Student: How does a binder grip a helical surface where greasy and aromatic side chains lie among acids and amides? That is the problem posed by this DUF6647 domain-containing protein from Pseudomonadota.

The target: MQDLLTVMAIWLSVNFGLPAIDEKPRIEFVSAARMAEVRRERLAAERSHGVVEIGQGTSPDTGHEFHAIYDDVSRTIYLPSDWTPASSAHVSMLLHEMVHHLQNAGALKYECSEARERPAYQAQARWLELFGKKLEEEFKIDPMTILVRTSCMY

The starting minibinder, 79 residues long: NDDDDNEDTFYVPPLQRKKLIRQALDAIASLIDQIEDLIAAIASGGLSKGETKETADRTKHKLGMIKILIRIIRKLLRQ

Co-folded model of the target and the binder:
Amino acid sequence: MQDLLTVMAIWLSVNFGLPAIDEKPRIEFVSAARMAEVRRERLAAERSHGVVEIGQGTSPDTGHEFHAIYDDVSRTIYLPSDWTPASSAHVSMLLHEMVHHLQNAGALKYECSEARERPAYQAQARWLELFGKKLEEEFKIDPMTILVRTSCMY
Amino acid sequence: NDDDDNEDTFYVPPLQRKKLIRQALDAIASLIDQIEDLIAAIASGGLSKGETKETADRTKHKLGMIKILIRIIRKLLRQ
């Protein structure tokens, strides 16, 4: 795990200009039930109104999208209990949340939460391409959904 | 084209560049040690066929990370 986080931090700094922060996030592996609870708690919390990466591309109704969450306050990445480093899709979920860790630890400011999501999706897509995969295919996300999730709307 | 990756690289100040190269080299060394352990596990004959495939897949992903780190080091040395 530590080597993977180090590789991701270096890769993100060099290719996306994100801050080179030495602090690593905490990693917690959680059940689907616990993940849903964490998501609801963050949606209910005041801090989720402007800075929280709630929609790792997830609609509440689908249940298939990103099962990873980053918590700004605890600096913790929550991963599904069946997460494996042998899956490119799973690793790209970790990469997506690692972007949010660097954004938070580097105190980067964004116009809206969607603008914060744009670098995470761009980095995730480029990472998957290194392994011959496409973000939209791996996660069953259409390009219009990504566009909506990454565009400020007031 | 692979040349496009070099054109998108962000400038890194020299002191931070040295730090990133050191970190990348340390990560490569650690990944090589982990790959040796995975290969030893395969060679032991104690793994099932499914476990052997999973261990081989993990080895391939670690080799991919080493290739990424080498590419990053080359980019940083050219700045």

Tutor: It must cover the nonpolar patches without leaving buried polar groups unpartnered. All structures here are computed, and each verdict on binding is a prediction from the modeled interface, not a measurement.

Student: What does leucine in place of the binder's Glu7 do?

Tutor: Predicted binding is essentially unchanged. This loop glutamate has no steady partner, and leucine only grazes target Arg126. The change is not kept.

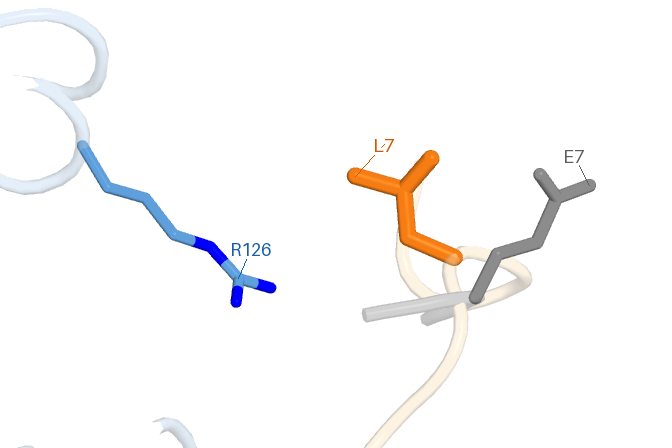
Leucine (orange) in place of Glu7 (gray), with target Arg126 (blue). Each close-up shows one of several predicted models, with close polar atoms joined by dashes; the text counts only contacts that most of the models share.

Student: And aspartate in place of Thr9, with arginine in place of Leu31?

Tutor: Predicted binding is reduced. The loop's Thr9 rests on target Val14, while Leu31, in the first helix, brushes target Asp3. The variant cannot be placed reliably, so its contacts are unknown, though a charge beside valine may be unwelcome.

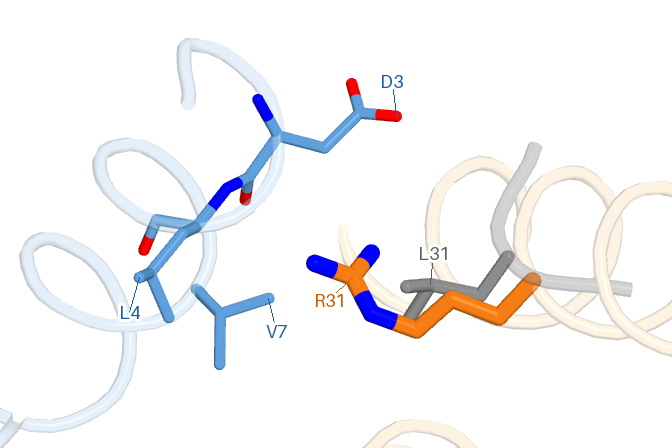
Arginine in place of Leu31, with target Asp3, Leu4 and Val7.

Student: What about lysine in place of Gln23, leucine in place of Ala24 and tyrosine in place of Lys75?

Tutor: They greatly reduce predicted binding. Gln23 and Ala24 hardly reach target Ile10, but Lys75, in the second helix, hydrogen-bonds to target Asn15. Losing that bond could matter, although the new arrangement is uncertain.

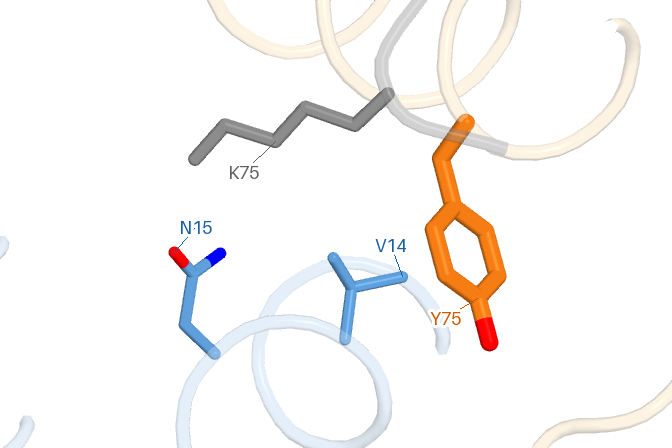
Tyrosine in place of Lys75, with target Val14 and Asn15.

Student: Alanine in place of Asp8, plus tryptophan in place of Phe10?

Tutor: That pair reduces predicted binding. Asp8 only skims the target, whereas Phe10 lies against target Asn15, Phe16 and Gly17 and shares a backbone hydrogen bond with target Val14. A larger ring may fit poorly, but no dependable structure shows it.

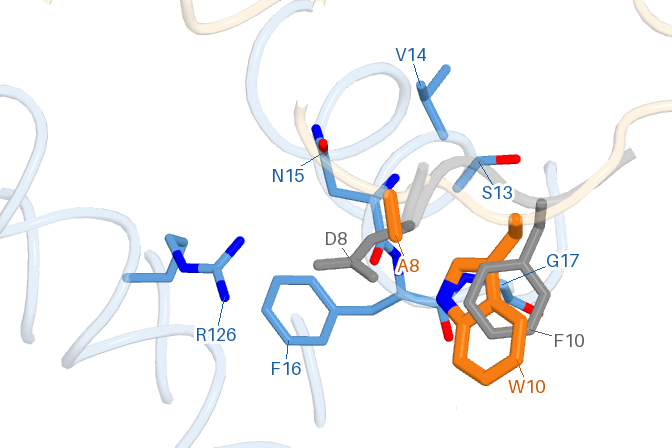
Tryptophan in place of Phe10 and alanine in place of Asp8, with target Ser13 through Gly17 and Arg126.

Student: Tyrosine in place of Arg71?

Tutor: Predicted binding is reduced, and the variant's position is unclear. This second-helix arginine scarcely meets target Leu130, so its contacts don't explain the loss.

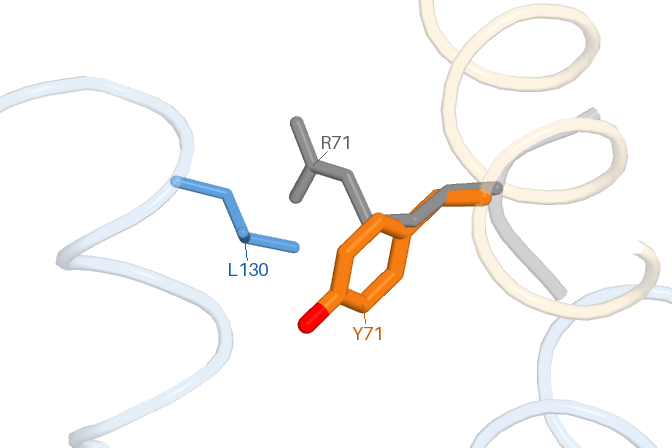
Tyrosine in place of Arg71, with target Leu130.

Student: How about tryptophan in place of Phe10 with valine in place of Ile68?

Tutor: Here predicted binding is sharply reduced. Ile68, on the second helix, nestles among target Trp11, Trp127, Leu130 and Phe131. Valine, one carbon smaller, may underfill that hydrophobic patch, but there is no trustworthy structure, and it comes paired with another change.

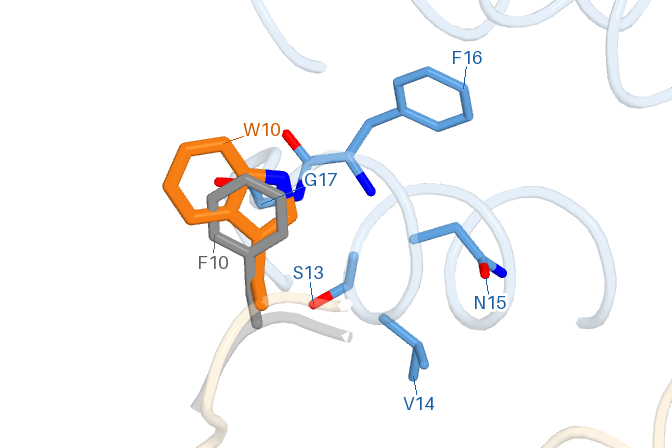
Tryptophan in place of Phe10, with target Ser13 through Gly17.

Student: Glutamate in place of Asp8?

Tutor: Predicted binding stays about the same. The charge is preserved, and either acid merely brushes target Asn15.

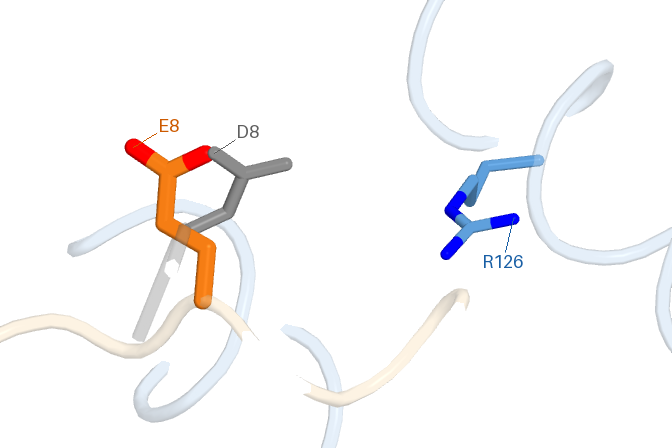
Glutamate in place of Asp8, with target Arg126.

Student: Tyrosine in place of Lys19?

Tutor: It reduces predicted binding. Lys19, on the first helix, forms a salt bridge with target Asp22. Tyrosine's placement is uncertain, but a neutral ring cannot supply that charge pairing, which probably explains the loss.

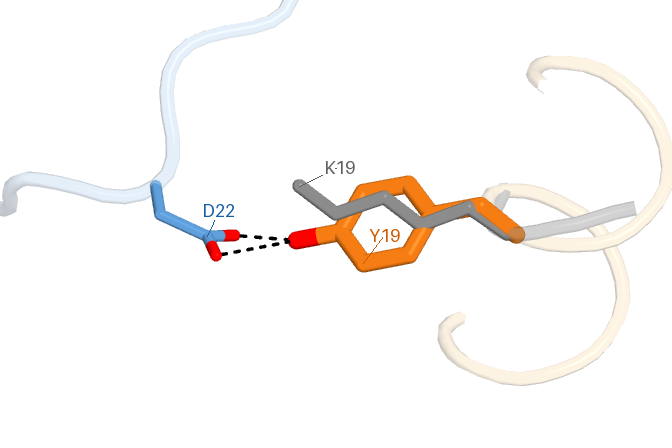
Tyrosine in place of Lys19, with target Asp22.

Student: Isoleucine in place of Gln16, with histidine in place of Lys75?

Tutor: Again predicted binding is reduced, with no reliable structure. Gln16 lightly touches target Ala20, and the shorter histidine may miss lysine's bond to target Asn15. The start remains the best design so far.

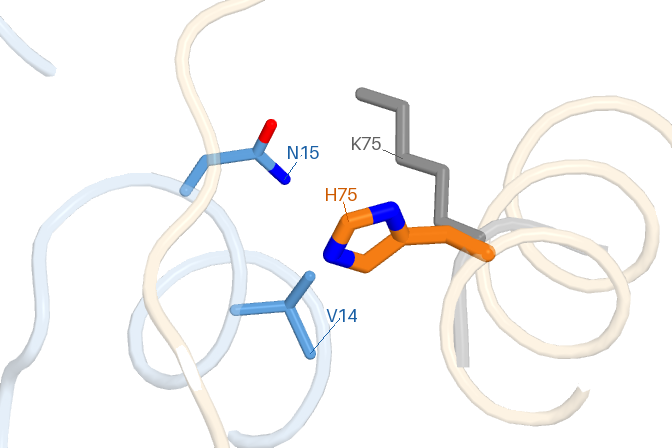
Histidine in place of Lys75, with target Val14 and Asn15.

Student: Leucine in place of Met65?

Tutor: Predicted binding is improved. From the second helix, methionine contacts target Leu4 and Val7; leucine meets target Leu4 and Trp127, and binder His61 settles against target Phe131. The branched, less flexible side chain may fit this nonpolar surface better. The change is carried forward.

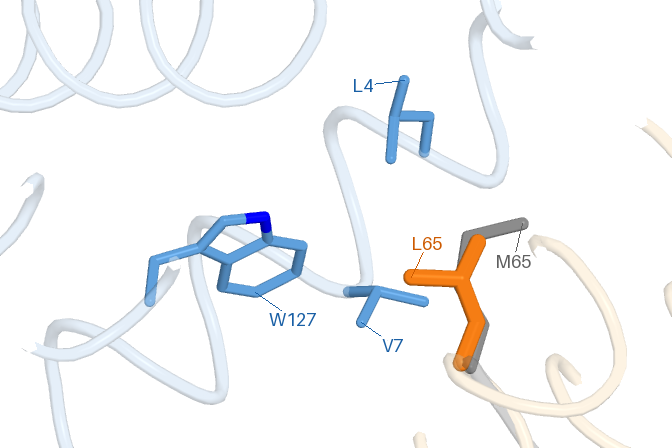
Leucine in place of Met65, with target Leu4, Val7 and Trp127.

Student: On that design, what does tryptophan in place of Phe10 do alone?

Tutor: It reduces predicted binding. Tryptophan covers the same three target residues, but the backbone hydrogen bond with target Val14 gives way to a bond to the backbone of target Asn15. All three variants with this tryptophan lose ground, suggesting that the smaller ring suits the loop.

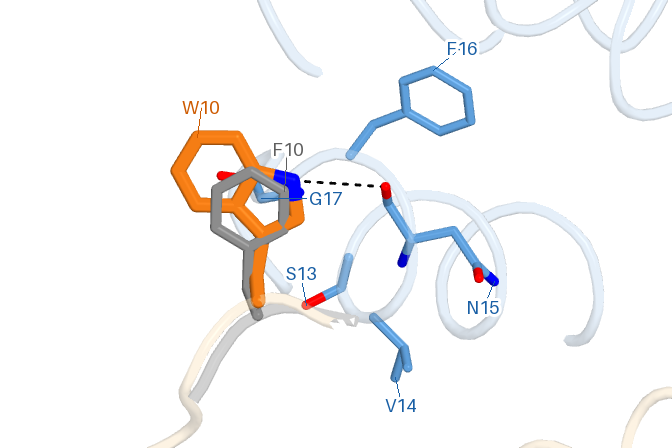
Tryptophan in place of Phe10, with target Ser13 through Gly17.

Student: Phenylalanine in place of Ser30?

Tutor: Predicted binding is reduced. This first-helix serine hydrogen-bonds to target Asp3, whereas the ring just leans on it. Binder Gln34 also loses its bond to that acid, and binder Lys19 its salt bridge. A new bridge from binder Lys62 to target Asp3 apparently cannot compensate.

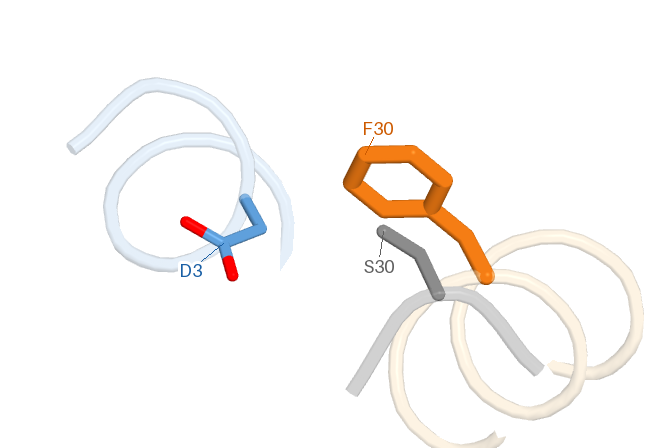
Phenylalanine in place of Ser30, with target Asp3.

Student: Glutamate in place of Arg58, with serine in place of Ile72?

Tutor: Together they improve predicted binding. Both lie in the second helix. Arginine grazes target Pro85 and Ala86, while glutamate has no steady contact; isoleucine rests on target Ile10 and Trp11, serine on target Val14. Binder Gln23 gains a hydrogen bond to target Asp22, but binder Phe10 loses its backbone bond. These trades don't clearly explain the gain. Both changes join the best design so far.

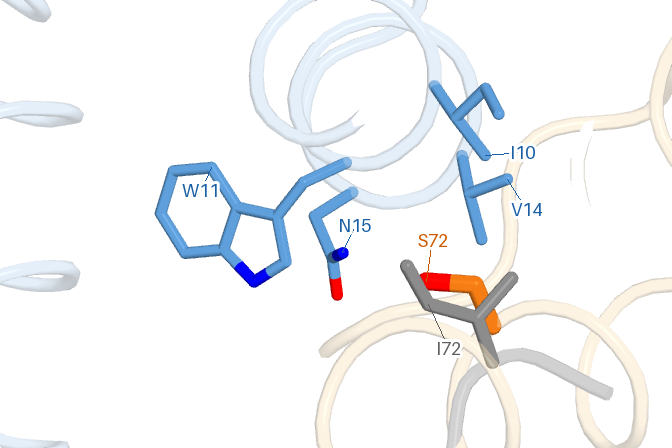
Serine in place of Ile72, with target Ile10, Trp11, Val14 and Asn15.

Student: Phenylalanine in place of Leu69, with histidine in place of Lys75?

Tutor: Predicted binding is greatly reduced. The ring keeps leucine's contacts with target Val7 and Ile10 and adds target Thr6. Histidine still touches target Val14 but lacks the hydrogen bond to target Asn15. That loss, crowding by the ring, or both could be responsible.

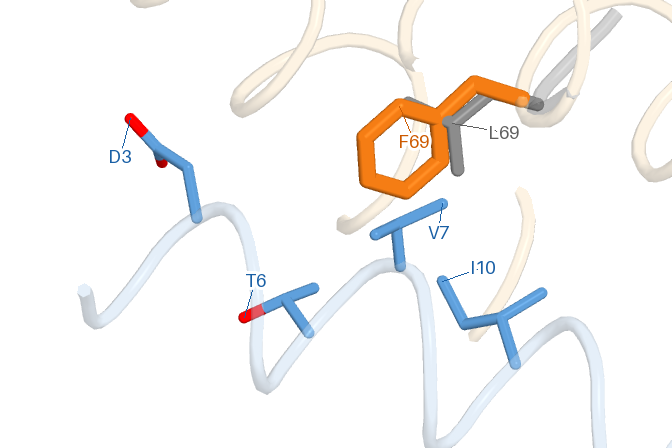
Phenylalanine in place of Leu69, with target Asp3, Thr6, Val7 and Ile10.

Student: Leucine in place of Ala24, phenylalanine in place of Leu69 and tryptophan in place of Arg71?

Tutor: This also reduces predicted binding severely. The original residues lie near target Val7, Ile10 and Leu130, and every replacement is bulkier. Crowding is plausible, but the variant has no convincing placement to confirm it.

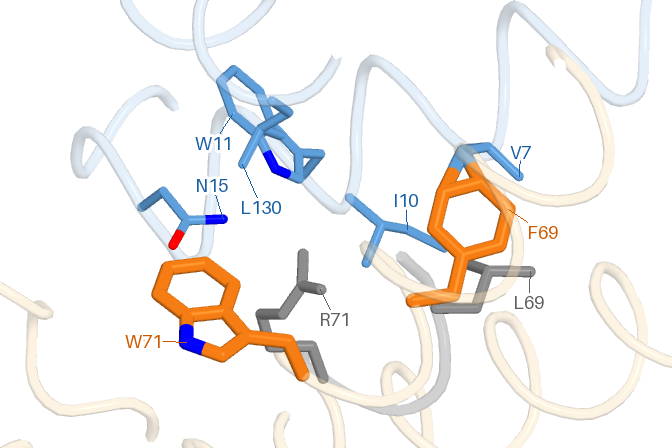
Phenylalanine in place of Leu69 and tryptophan in place of Arg71, with target Val7, Ile10, Trp11, Asn15 and Leu130.

Student: Phenylalanine in place of Leu20?

Tutor: Predicted binding is greatly improved. From the first helix, leucine hardly reaches target Ile10, Ser13 and Ala20, while phenylalanine sits against all three, probably filling spare room. Binder Phe10 regains its backbone bond, and binder Glu54 hydrogen-bonds to target Thr84, though binder Gln23 loses its bond. This becomes the best design so far.

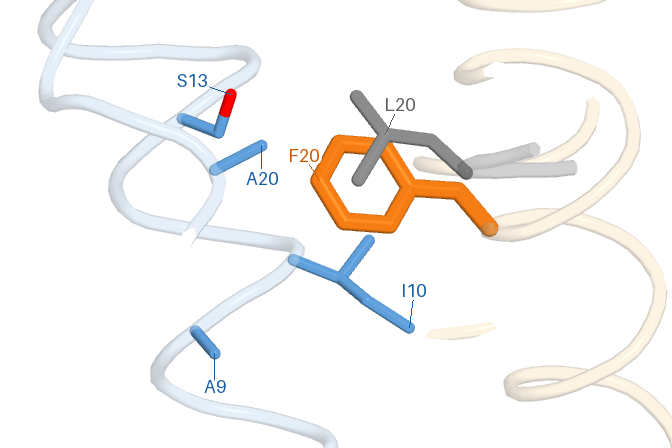
Phenylalanine in place of Leu20, with target Ala9, Ile10, Ser13 and Ala20.

Student: Leucine in place of Glu7, proline in place of Asp8 and isoleucine in place of His61?

Tutor: The combination improves predicted binding. Where glutamate only skims target Arg126, leucine lies against it and target Trp11, Asn15 and Phe16. Proline touches as little as aspartate but may stiffen the loop. Isoleucine keeps histidine's contact with target Phe131 and exchanges target Val91 for Ala86, Ser87 and Ser88. No single change earns the credit, and Leu7 alone makes no appreciable difference to the starting design.

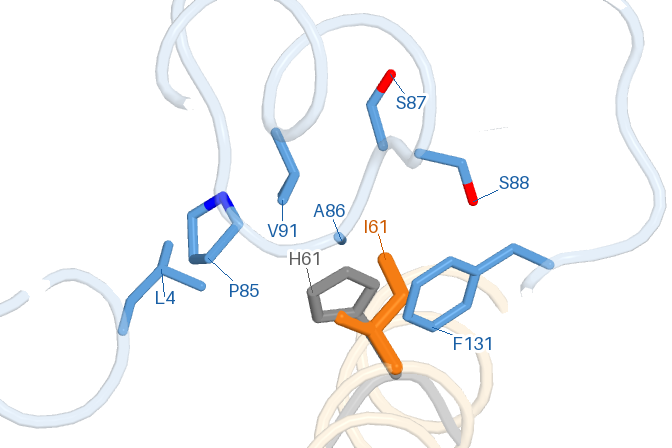
Isoleucine in place of His61, with target Leu4, Pro85 through Ser88, Val91 and Phe131.

Student: Which design is best overall?

Tutor: That variant, whose predicted binding is greatly improved over the start. It carries Leu7, Pro8, Phe20, Glu58, Ile61, Leu65 and Ser72.

Its sequence: NDDDDNLPTFYVPPLQRKKFIRQALDAIASLIDQIEDLIAAIASGGLSKGETKETADETKIKLGLIKILIRSIRKLLRQ

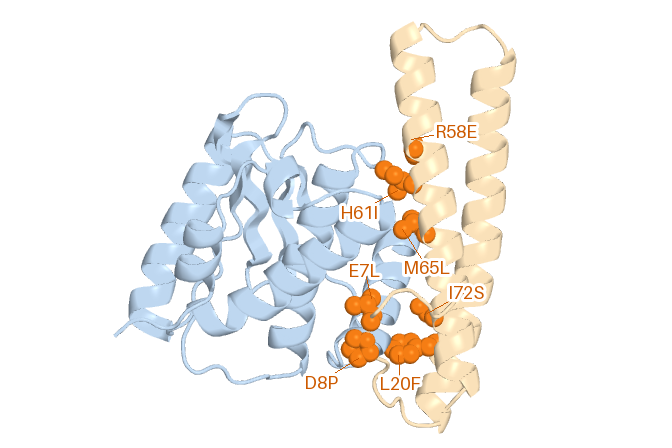
The final complex, with the target pale blue, the binder pale orange and side chains that differ from the start as orange spheres.

Student: So what does this target want from a binder?

Tutor: The predictions favor nonpolar side chains sized to their sites. Binder Phe20 covers target Ile10, Ser13 and Ala20, while the branched Ile61, Leu65, Ile68 and Leu69 span the target's surface around Val7, Trp11, Trp127 and Phe131. In the binder's loop, Phe10 and, in this combination, Leu7 lie against target Asn15 and Phe16.

They also favor partners for the polar groups: a positive charge at binder position 19 for target Asp22, hydrogen-bond donors at 30 and 34 for target Asp3, and probably lysine at 75 for target Asn15.

They argue against tryptophan at binder position 10, tyrosine at 19 or 71, and phenylalanine at 30. Shrinking Ile68, enlarging Leu69 and replacing Lys75 also look risky, though that evidence comes only from combined changes.